User: The target is a ligand-binding SRPBCC domain-containing protein from Salipaludibacillus, possibly just one domain of it: MFNLTFYYETIIDESLTEVWRFFQSTENLAQMTRLPKIAVLGDSNVYEGAKVHLRLNFLLLNFYWKGTISETVDGVYFIDEGEKLPWPIRSWQHVHTFKALSHNQTQMIDRISVSSFLPSRIMTIGLTMMFSNREKYLHHYFN

The starting binder is a nanobody: DVQLVESGGGLVQPGGSLRLSCAASESDKDYFRSAWYRQGPGEQRELVAVIILDDIIYYADSVKGRFTISRDNAKNMVYLLMSNLRPEDTAVYYCNRGPGGPWGQGTQVTVSS

Predicted starting complex, target first:
Amino acid sequence: MFNLTFYYETIIDESLTEVWRFFQSTENLAQMTRLPKIAVLGDSNVYEGAKVHLRLNFLLLNFYWKGTISETVDGVYFIDEGEKLPWPIRSWQHVHTFKALSHNQTQMIDRISVSSFLPSRIMTIGLTMMFSNREKYLHHYFN
Amino acid sequence: DVQLVESGGGLVQPGGSLRLSCAASESDKDYFRSAWYRQGPGEQRELVAVIILDDIIYYADSVKGRFTISRDNAKNMVYLLMSNLRPEDTAVYYCNRGPGGPWGQGTQVTVSS
């Protein structure tokens, strides 16, 4: 069993209001991920108490992810926490933070606390690739 | 496992001040998010203040301008300085790192004339 705290910073050339609005839908978050393919099953709105139910597709395999948006502070941050997670992941907490650097630039810092059977180096590589791809998507989307 | 202990509560007159402290165990190495919540008589627990990475700070509207959250990472301490206290601030105050807990016993603040 391995524990990891992971941070990723993304700077987006867009206002806090627009970036925040984009992140209030888990459908938008799912579209940023190429592998696994993510389908949102049910309510895609982000609000305190919302249930997040995802299907993760790795080619021929489907995995299911259930979590909850445990807290939302409008325009500042929201937290999602894992409830039922696919092997090898045992626990998951993801804090999404947003800060205006200027009227047209937003800083995002993501903090993930994860426990899994994957060694922390392997998990770090996977998360880095996921967030790097997400960052490229966001730069294109908000261009 | 994170161990958080709140202290500094008490009885105070309206307009008074108190400083609450939240001590974290040495095993708590994650200083990303610290928060204060409160729960008044017959009420739901509510978020009062949050500090993230020492530079992202949120206050509930009911306490904005009167309360100040801060922390000292060297001492593993988080503080809530409460000024110009009102009877409505009467509650048990809790600190934590995440909204799912764990929750300690809290510290009672009573503001009465």

Where do they meet?

Expert: On the target's beta strands. Numbering runs sequentially along each chain, with no antibody scheme. In the binder's CDR1, Asp30 and Arg33 form salt bridges with target Arg111 and Glu71, while Phe32 rests against Tyr7, Val95, Thr97 and Arg111. CDR2 reaches target Val73, Tyr77, Thr97, Lys99 and Ile109, and CDR3 meets Glu71 and Ile79. All structures and binding effects here are computed estimates, untested by experiment.

User: The template is the best design so far, initially this one. The first round is Y58E, replacing a CDR2 tyrosine that leans on target Val73. Is that bad news for binding?

Expert: Yes, predicted binding suffers, and the template stays. The variant has no reliable pose. A charged glutamate is probably a poor substitute for an aromatic ring beside a nonpolar valine.

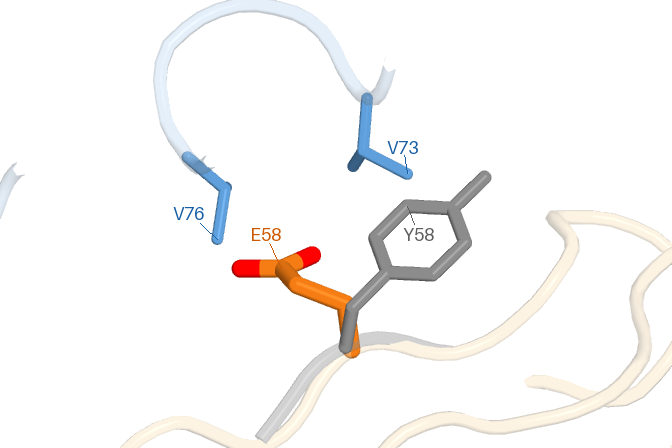
Y58E near target Val73 and Val76, with the old side chain gray, the new one orange and target residues blue. These views use one predicted model apiece and draw its polar contacts as dashes; the text goes by what most predictions agree on, which may be fewer bonds.

User: Next come G98L and P99F in CDR3. Gly98 has no stable contact, and Pro99 sits against target Glu71 and Ile79. Does the pair make a weaker binder?

Expert: Yes, a weaker one in the predictions, so neither is kept. Its placement on the target is uncertain. Swapping glycine and proline for bulky residues may reshape the loop, but the two effects can't be separated.

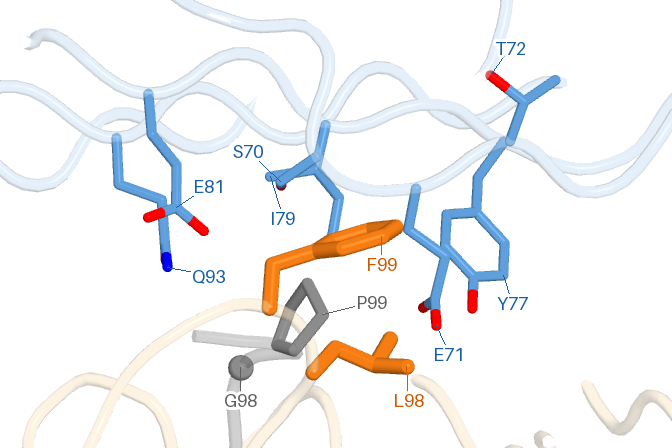
G98L and P99F, with the variant laid onto the earlier pose, near target residues including Glu71, Tyr77 and Ile79.

User: CDR2's Asp55 forms a salt bridge with target Lys99. Does D55N reduce affinity?

Expert: No, it raises predicted affinity, and this becomes the template. Asn55 only grazes Lys99. Binder Phe32 trades target Tyr7 for Ile79 and Gln93, and the contact with target Thr97 passes from Ile52 to Leu53. Perhaps a neutral amide lets the loops settle better, outweighing the salt bridge.

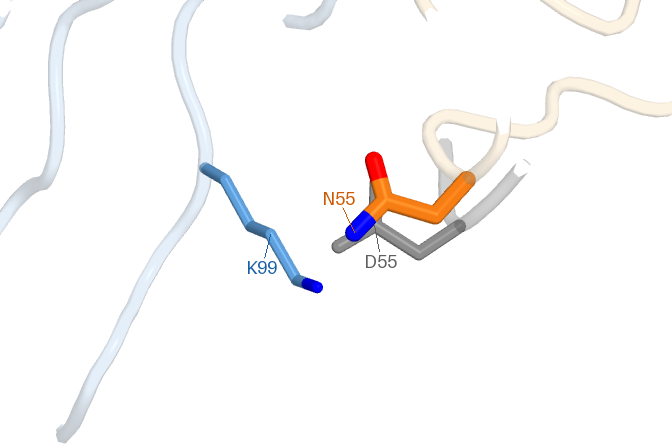
D55N beside target Lys99.

User: In this template, CDR1's Asp30 hydrogen-bonds to target Thr5 and holds Arg111 through a salt bridge and a backbone hydrogen bond. How does D30A look?

Expert: Very poor: modelled binding deteriorates sharply, and alanine is rejected. No dependable pose emerges. A methyl group offers neither charge nor hydrogen bonding, which suggests that this carboxylate, unlike the one formerly at 55, is an anchor.

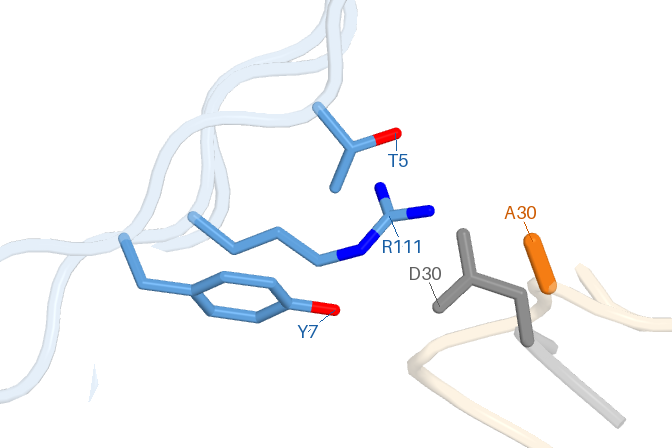
D30A near target Thr5, Tyr7 and Arg111.

User: Binder Phe32 nestles among target Ile79, Gln93, Val95 and Arg111. Is F32M bad news?

Expert: Yes, predicted binding suffers badly, so Phe32 stays. The variant finds no convincing placement. Methionine is also hydrophobic, so the patch seems to need more than that, probably a broad, rigid ring.

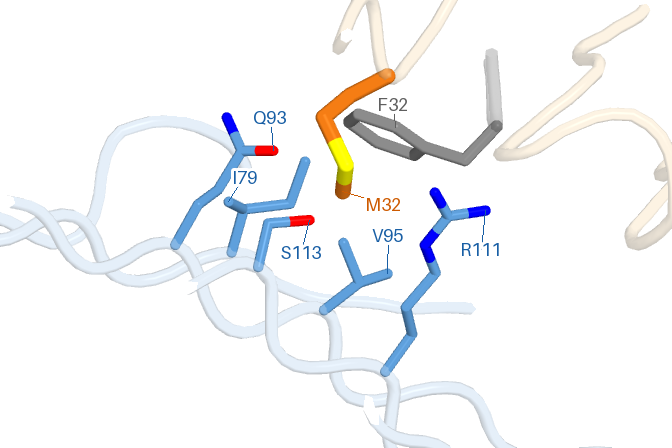
F32M among target Ile79, Gln93, Val95, Arg111 and Ser113.

User: Would F32D, replacing that same ring next to target Arg111, make a weaker binder?

Expert: Yes, a far weaker one by prediction, and it is dropped. The pose is again unresolved. Aspartate could in principle pair with arginine, but it likely leaves target Ile79 and Val95 without nonpolar cover. Both replacements point to the value of the ring.

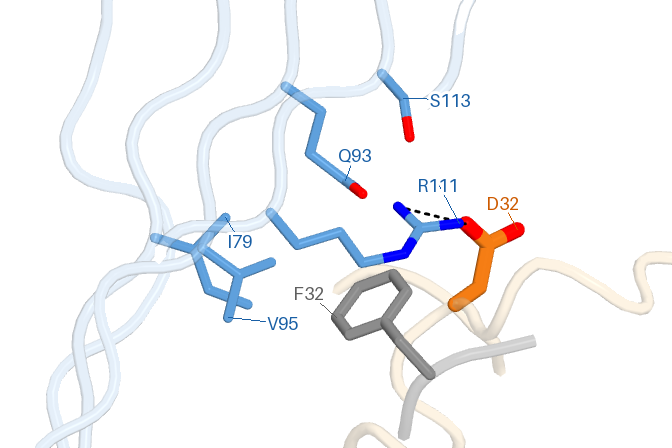
F32D among target Ile79, Gln93, Val95, Arg111 and Ser113.

User: Its CDR1 neighbor Tyr31 has no lasting contact with the target. Does Y31F reduce affinity?

Expert: No, computed affinity rises, and Phe31 joins the template. It makes no lasting contact either, so the interface doesn't explain the gain. Losing the hydroxyl might affect how the loop sits.

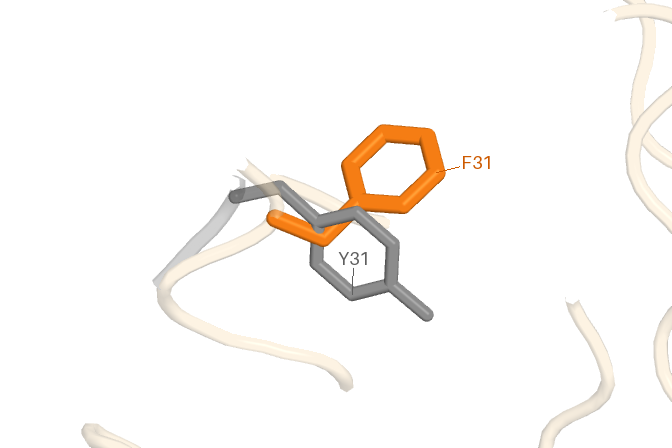
Y31F, with no target residue close enough to draw.

User: CDR2's Ile52 lies against target Tyr77, Val95 and Thr97, while CDR3's Gly100 makes no regular contact. How do I52L and G100K look together?

Expert: Very poor, with a steep fall in predicted binding, so the template is unchanged. Leu52 keeps Tyr77 and Thr97 but misses Val95, and Lys100 finds no steady partner. Binder Leu53 loses target Thr97 and Ile109, and Ile56 shifts from Thr97 to Lys99. The losses cluster in CDR2, making the leucine the suspect, though this round can't isolate it.

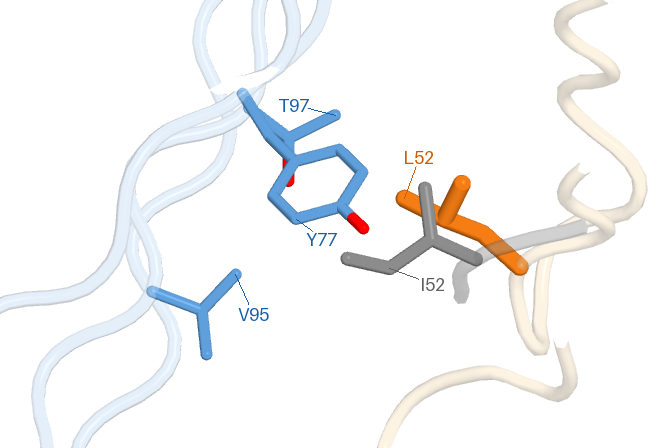
I52L near target Tyr77, Val95 and Thr97.

User: Is G98F alone bad news, at that CDR3 glycine with no stable contact?

Expert: Yes, modelled binding suffers, and glycine stays. The new ring doesn't engage the target, while binder Phe32 loses target Gln93 and Tyr58 loses Val76. The bulk may nudge the whole binder out of position.

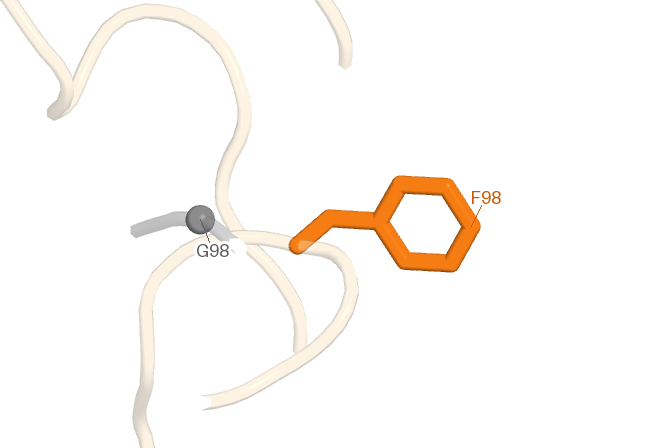
G98F, with the old binder laid onto the new pose and no target residue near enough to draw.

User: CDR2's Ile56 touches target Thr97. Does I56R make a weaker binder?

Expert: Not weaker, just about equivalent in the predictions, so it isn't adopted. Arg56 hydrogen-bonds to the backbone of target Phe98 and lies along Lys99. Elsewhere, binder Asp30 picks up a hydrogen bond to target Thr5, Phe32 meets Tyr77 and Leu47 meets Glu71. However, Phe32 gives up Gln93 and Arg111, and binder Arg33 loses its hydrogen bond to Tyr77. The gains and losses appear to cancel.

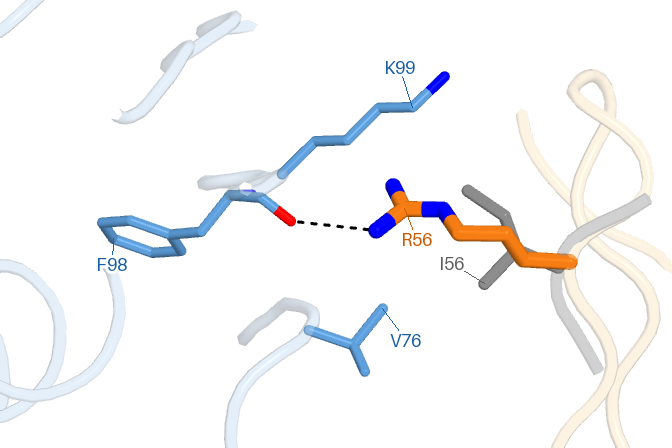
I56R near target Val76, Phe98 and Lys99, with the old binder laid onto the new pose.

User: Now I56N replaces that isoleucine at target Thr97, and G101S replaces a CDR3 glycine with no consistent contact. Do they reduce affinity?

Expert: No, they raise predicted affinity, and both enter the template. Asn56 hydrogen-bonds to the backbone of target Phe98 and rests against Lys99, while Ser101 has no consistent partner. Arginine made the same contacts without a net gain, so that bond alone is no explanation. A small neutral amide may suit the nearby lysine better, or the serine may help CDR3; neither is tested alone.

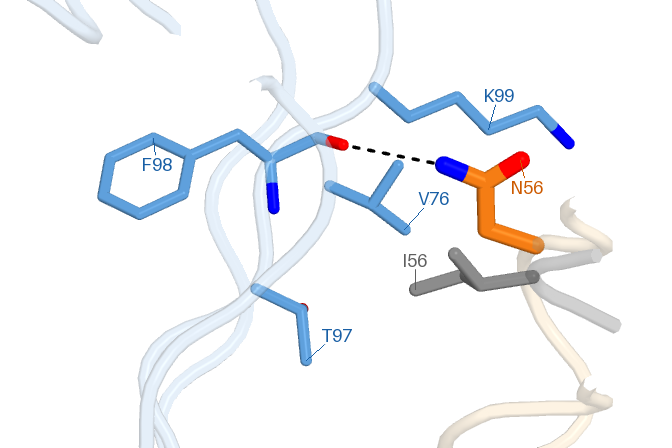
I56N near target Val76, Thr97, Phe98 and Lys99.

User: Binder Gly100 still has no regular contact. How does G100K look by itself?

Expert: Unremarkable, with predicted binding essentially unchanged, so it isn't kept. Lys100 now forms a salt bridge with target Glu81. The attraction may be offset by restraining a long side chain and displacing water.

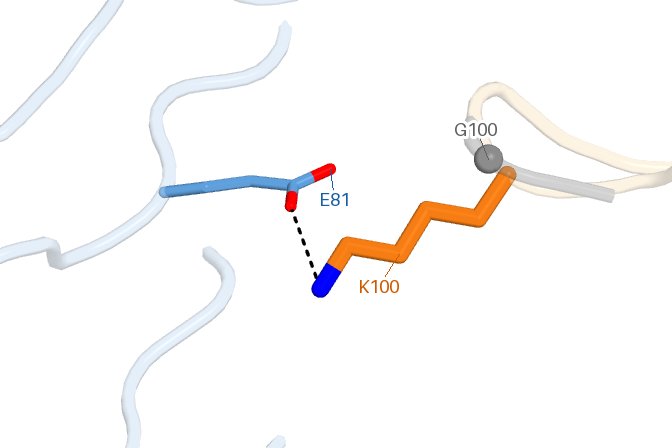
G100K beside target Glu81.

User: Binder Gly98 also remains without a stable partner. Is G98F bad news in this template?

Expert: Yes, computed binding suffers heavily, and the substitution is discarded. The ring again makes no steady contact. Binder Arg33 loses its close packing with target Glu71, Leu47 loses Val73, and Ile52 loses Val95. Such scattered losses suggest that the loop needs glycine's small size or flexibility to seat the binder.

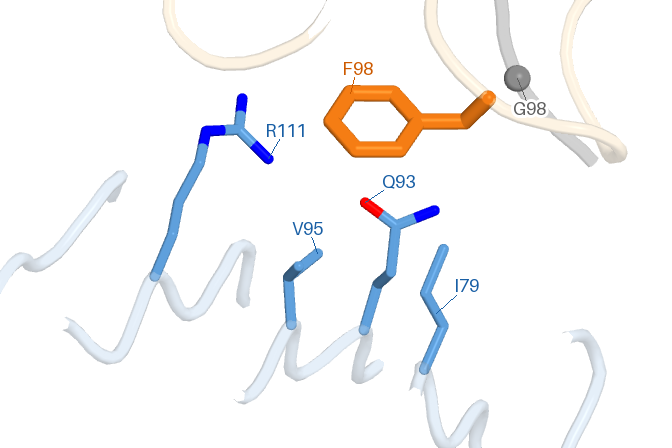
G98F, shown with target Ile79, Gln93, Val95 and Arg111.

User: Does I52L alone make a weaker binder? The isoleucine still meets target Tyr77, Val95 and Thr97.

Expert: Yes, much weaker in the model, so Ile52 stays. Leucine again misses Val95, and binder Leu53 again loses target Thr97 and Ile109. Phe32 gains target Tyr77, but Arg33 packs less closely with Glu71. Leucine and isoleucine are isomers, so the branching likely matters. This also supports leucine as the main problem in the earlier pairing with G100K.

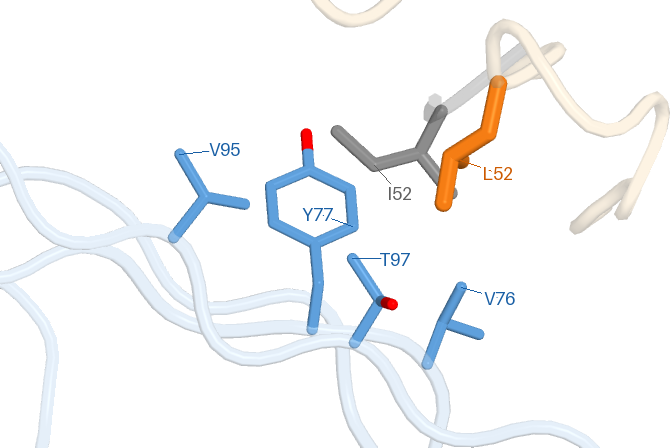
I52L near target Val76, Tyr77, Val95 and Thr97.

User: Binder Asn56 bonds to the backbone of target Phe98 and touches Lys99, while binder Gly98 has no steady contact. Do N56R and G98F together reduce affinity?

Expert: Yes, they greatly reduce predicted affinity, and neither is retained. The complex has no trustworthy pose. G98F alone is already very damaging in this template, so it could account for the drop, leaving arginine's share unknown.

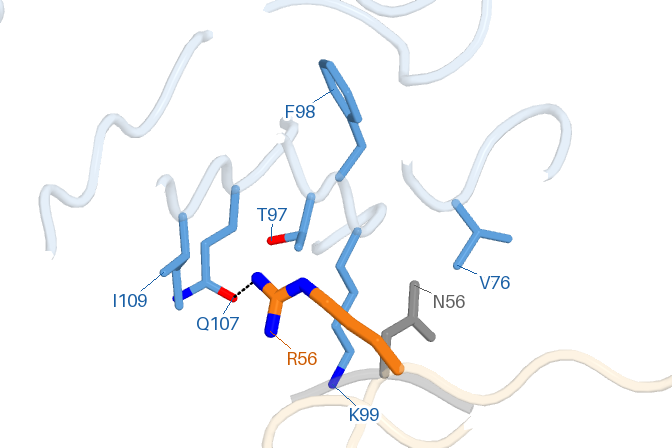
N56R near target residues including Thr97, Phe98, Lys99 and Ile109.

User: Which design comes out best?

Expert: The template carrying Y31F, D55N, I56N and G101S, which has a confidently modelled interface and is predicted to bind far better than the start: DVQLVESGGGLVQPGGSLRLSCAASESDKDFFRSAWYRQGPGEQRELVAVIILDNNIYYADSVKGRFTISRDNAKNMVYLLMSNLRPEDTAVYYCNRGPGSPWGQGTQVTVSS

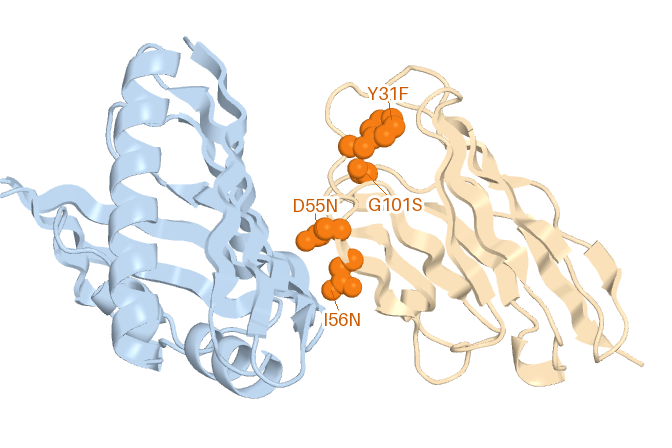
The final complex, with the target pale blue, the binder pale orange and side chains that differ from the start as orange spheres.

User: What does this target want from a binder?

Expert: The predictions favor nonpolar cover across its strands, held by specific charge pairs. In CDR1, that means Asp30 against target Arg111 and the Phe32 ring over Ile79, Gln93, Val95 and Arg111. Binder Arg33 pairs with target Glu71 and bonds to Tyr77, though it is never varied.

In CDR2, they favor beta-branched Ile52 against target Tyr77, Val95 and Thr97, with Leu53 reaching Ile109 and aromatic Tyr58 over Val73 and Val76. Near target Lys99, the best design uses neutral asparagines at 55 and 56, both involved in backbone hydrogen bonds, though Asn56 shares its credit with Ser101. Away from direct contact, phenylalanine is preferred to tyrosine at 31. CDR3 keeps Gly98, with Pro99 against target Ser70, Glu71 and Ile79.

The predictions argue against removing the acid at binder position 30, replacing the rings at 32 or 58, using leucine at 52, or adding bulk at 98. They also give no reason to chase every charge pair: the salt bridge to target Lys99 is dispensable, and a new one to Glu81 brings no predicted gain.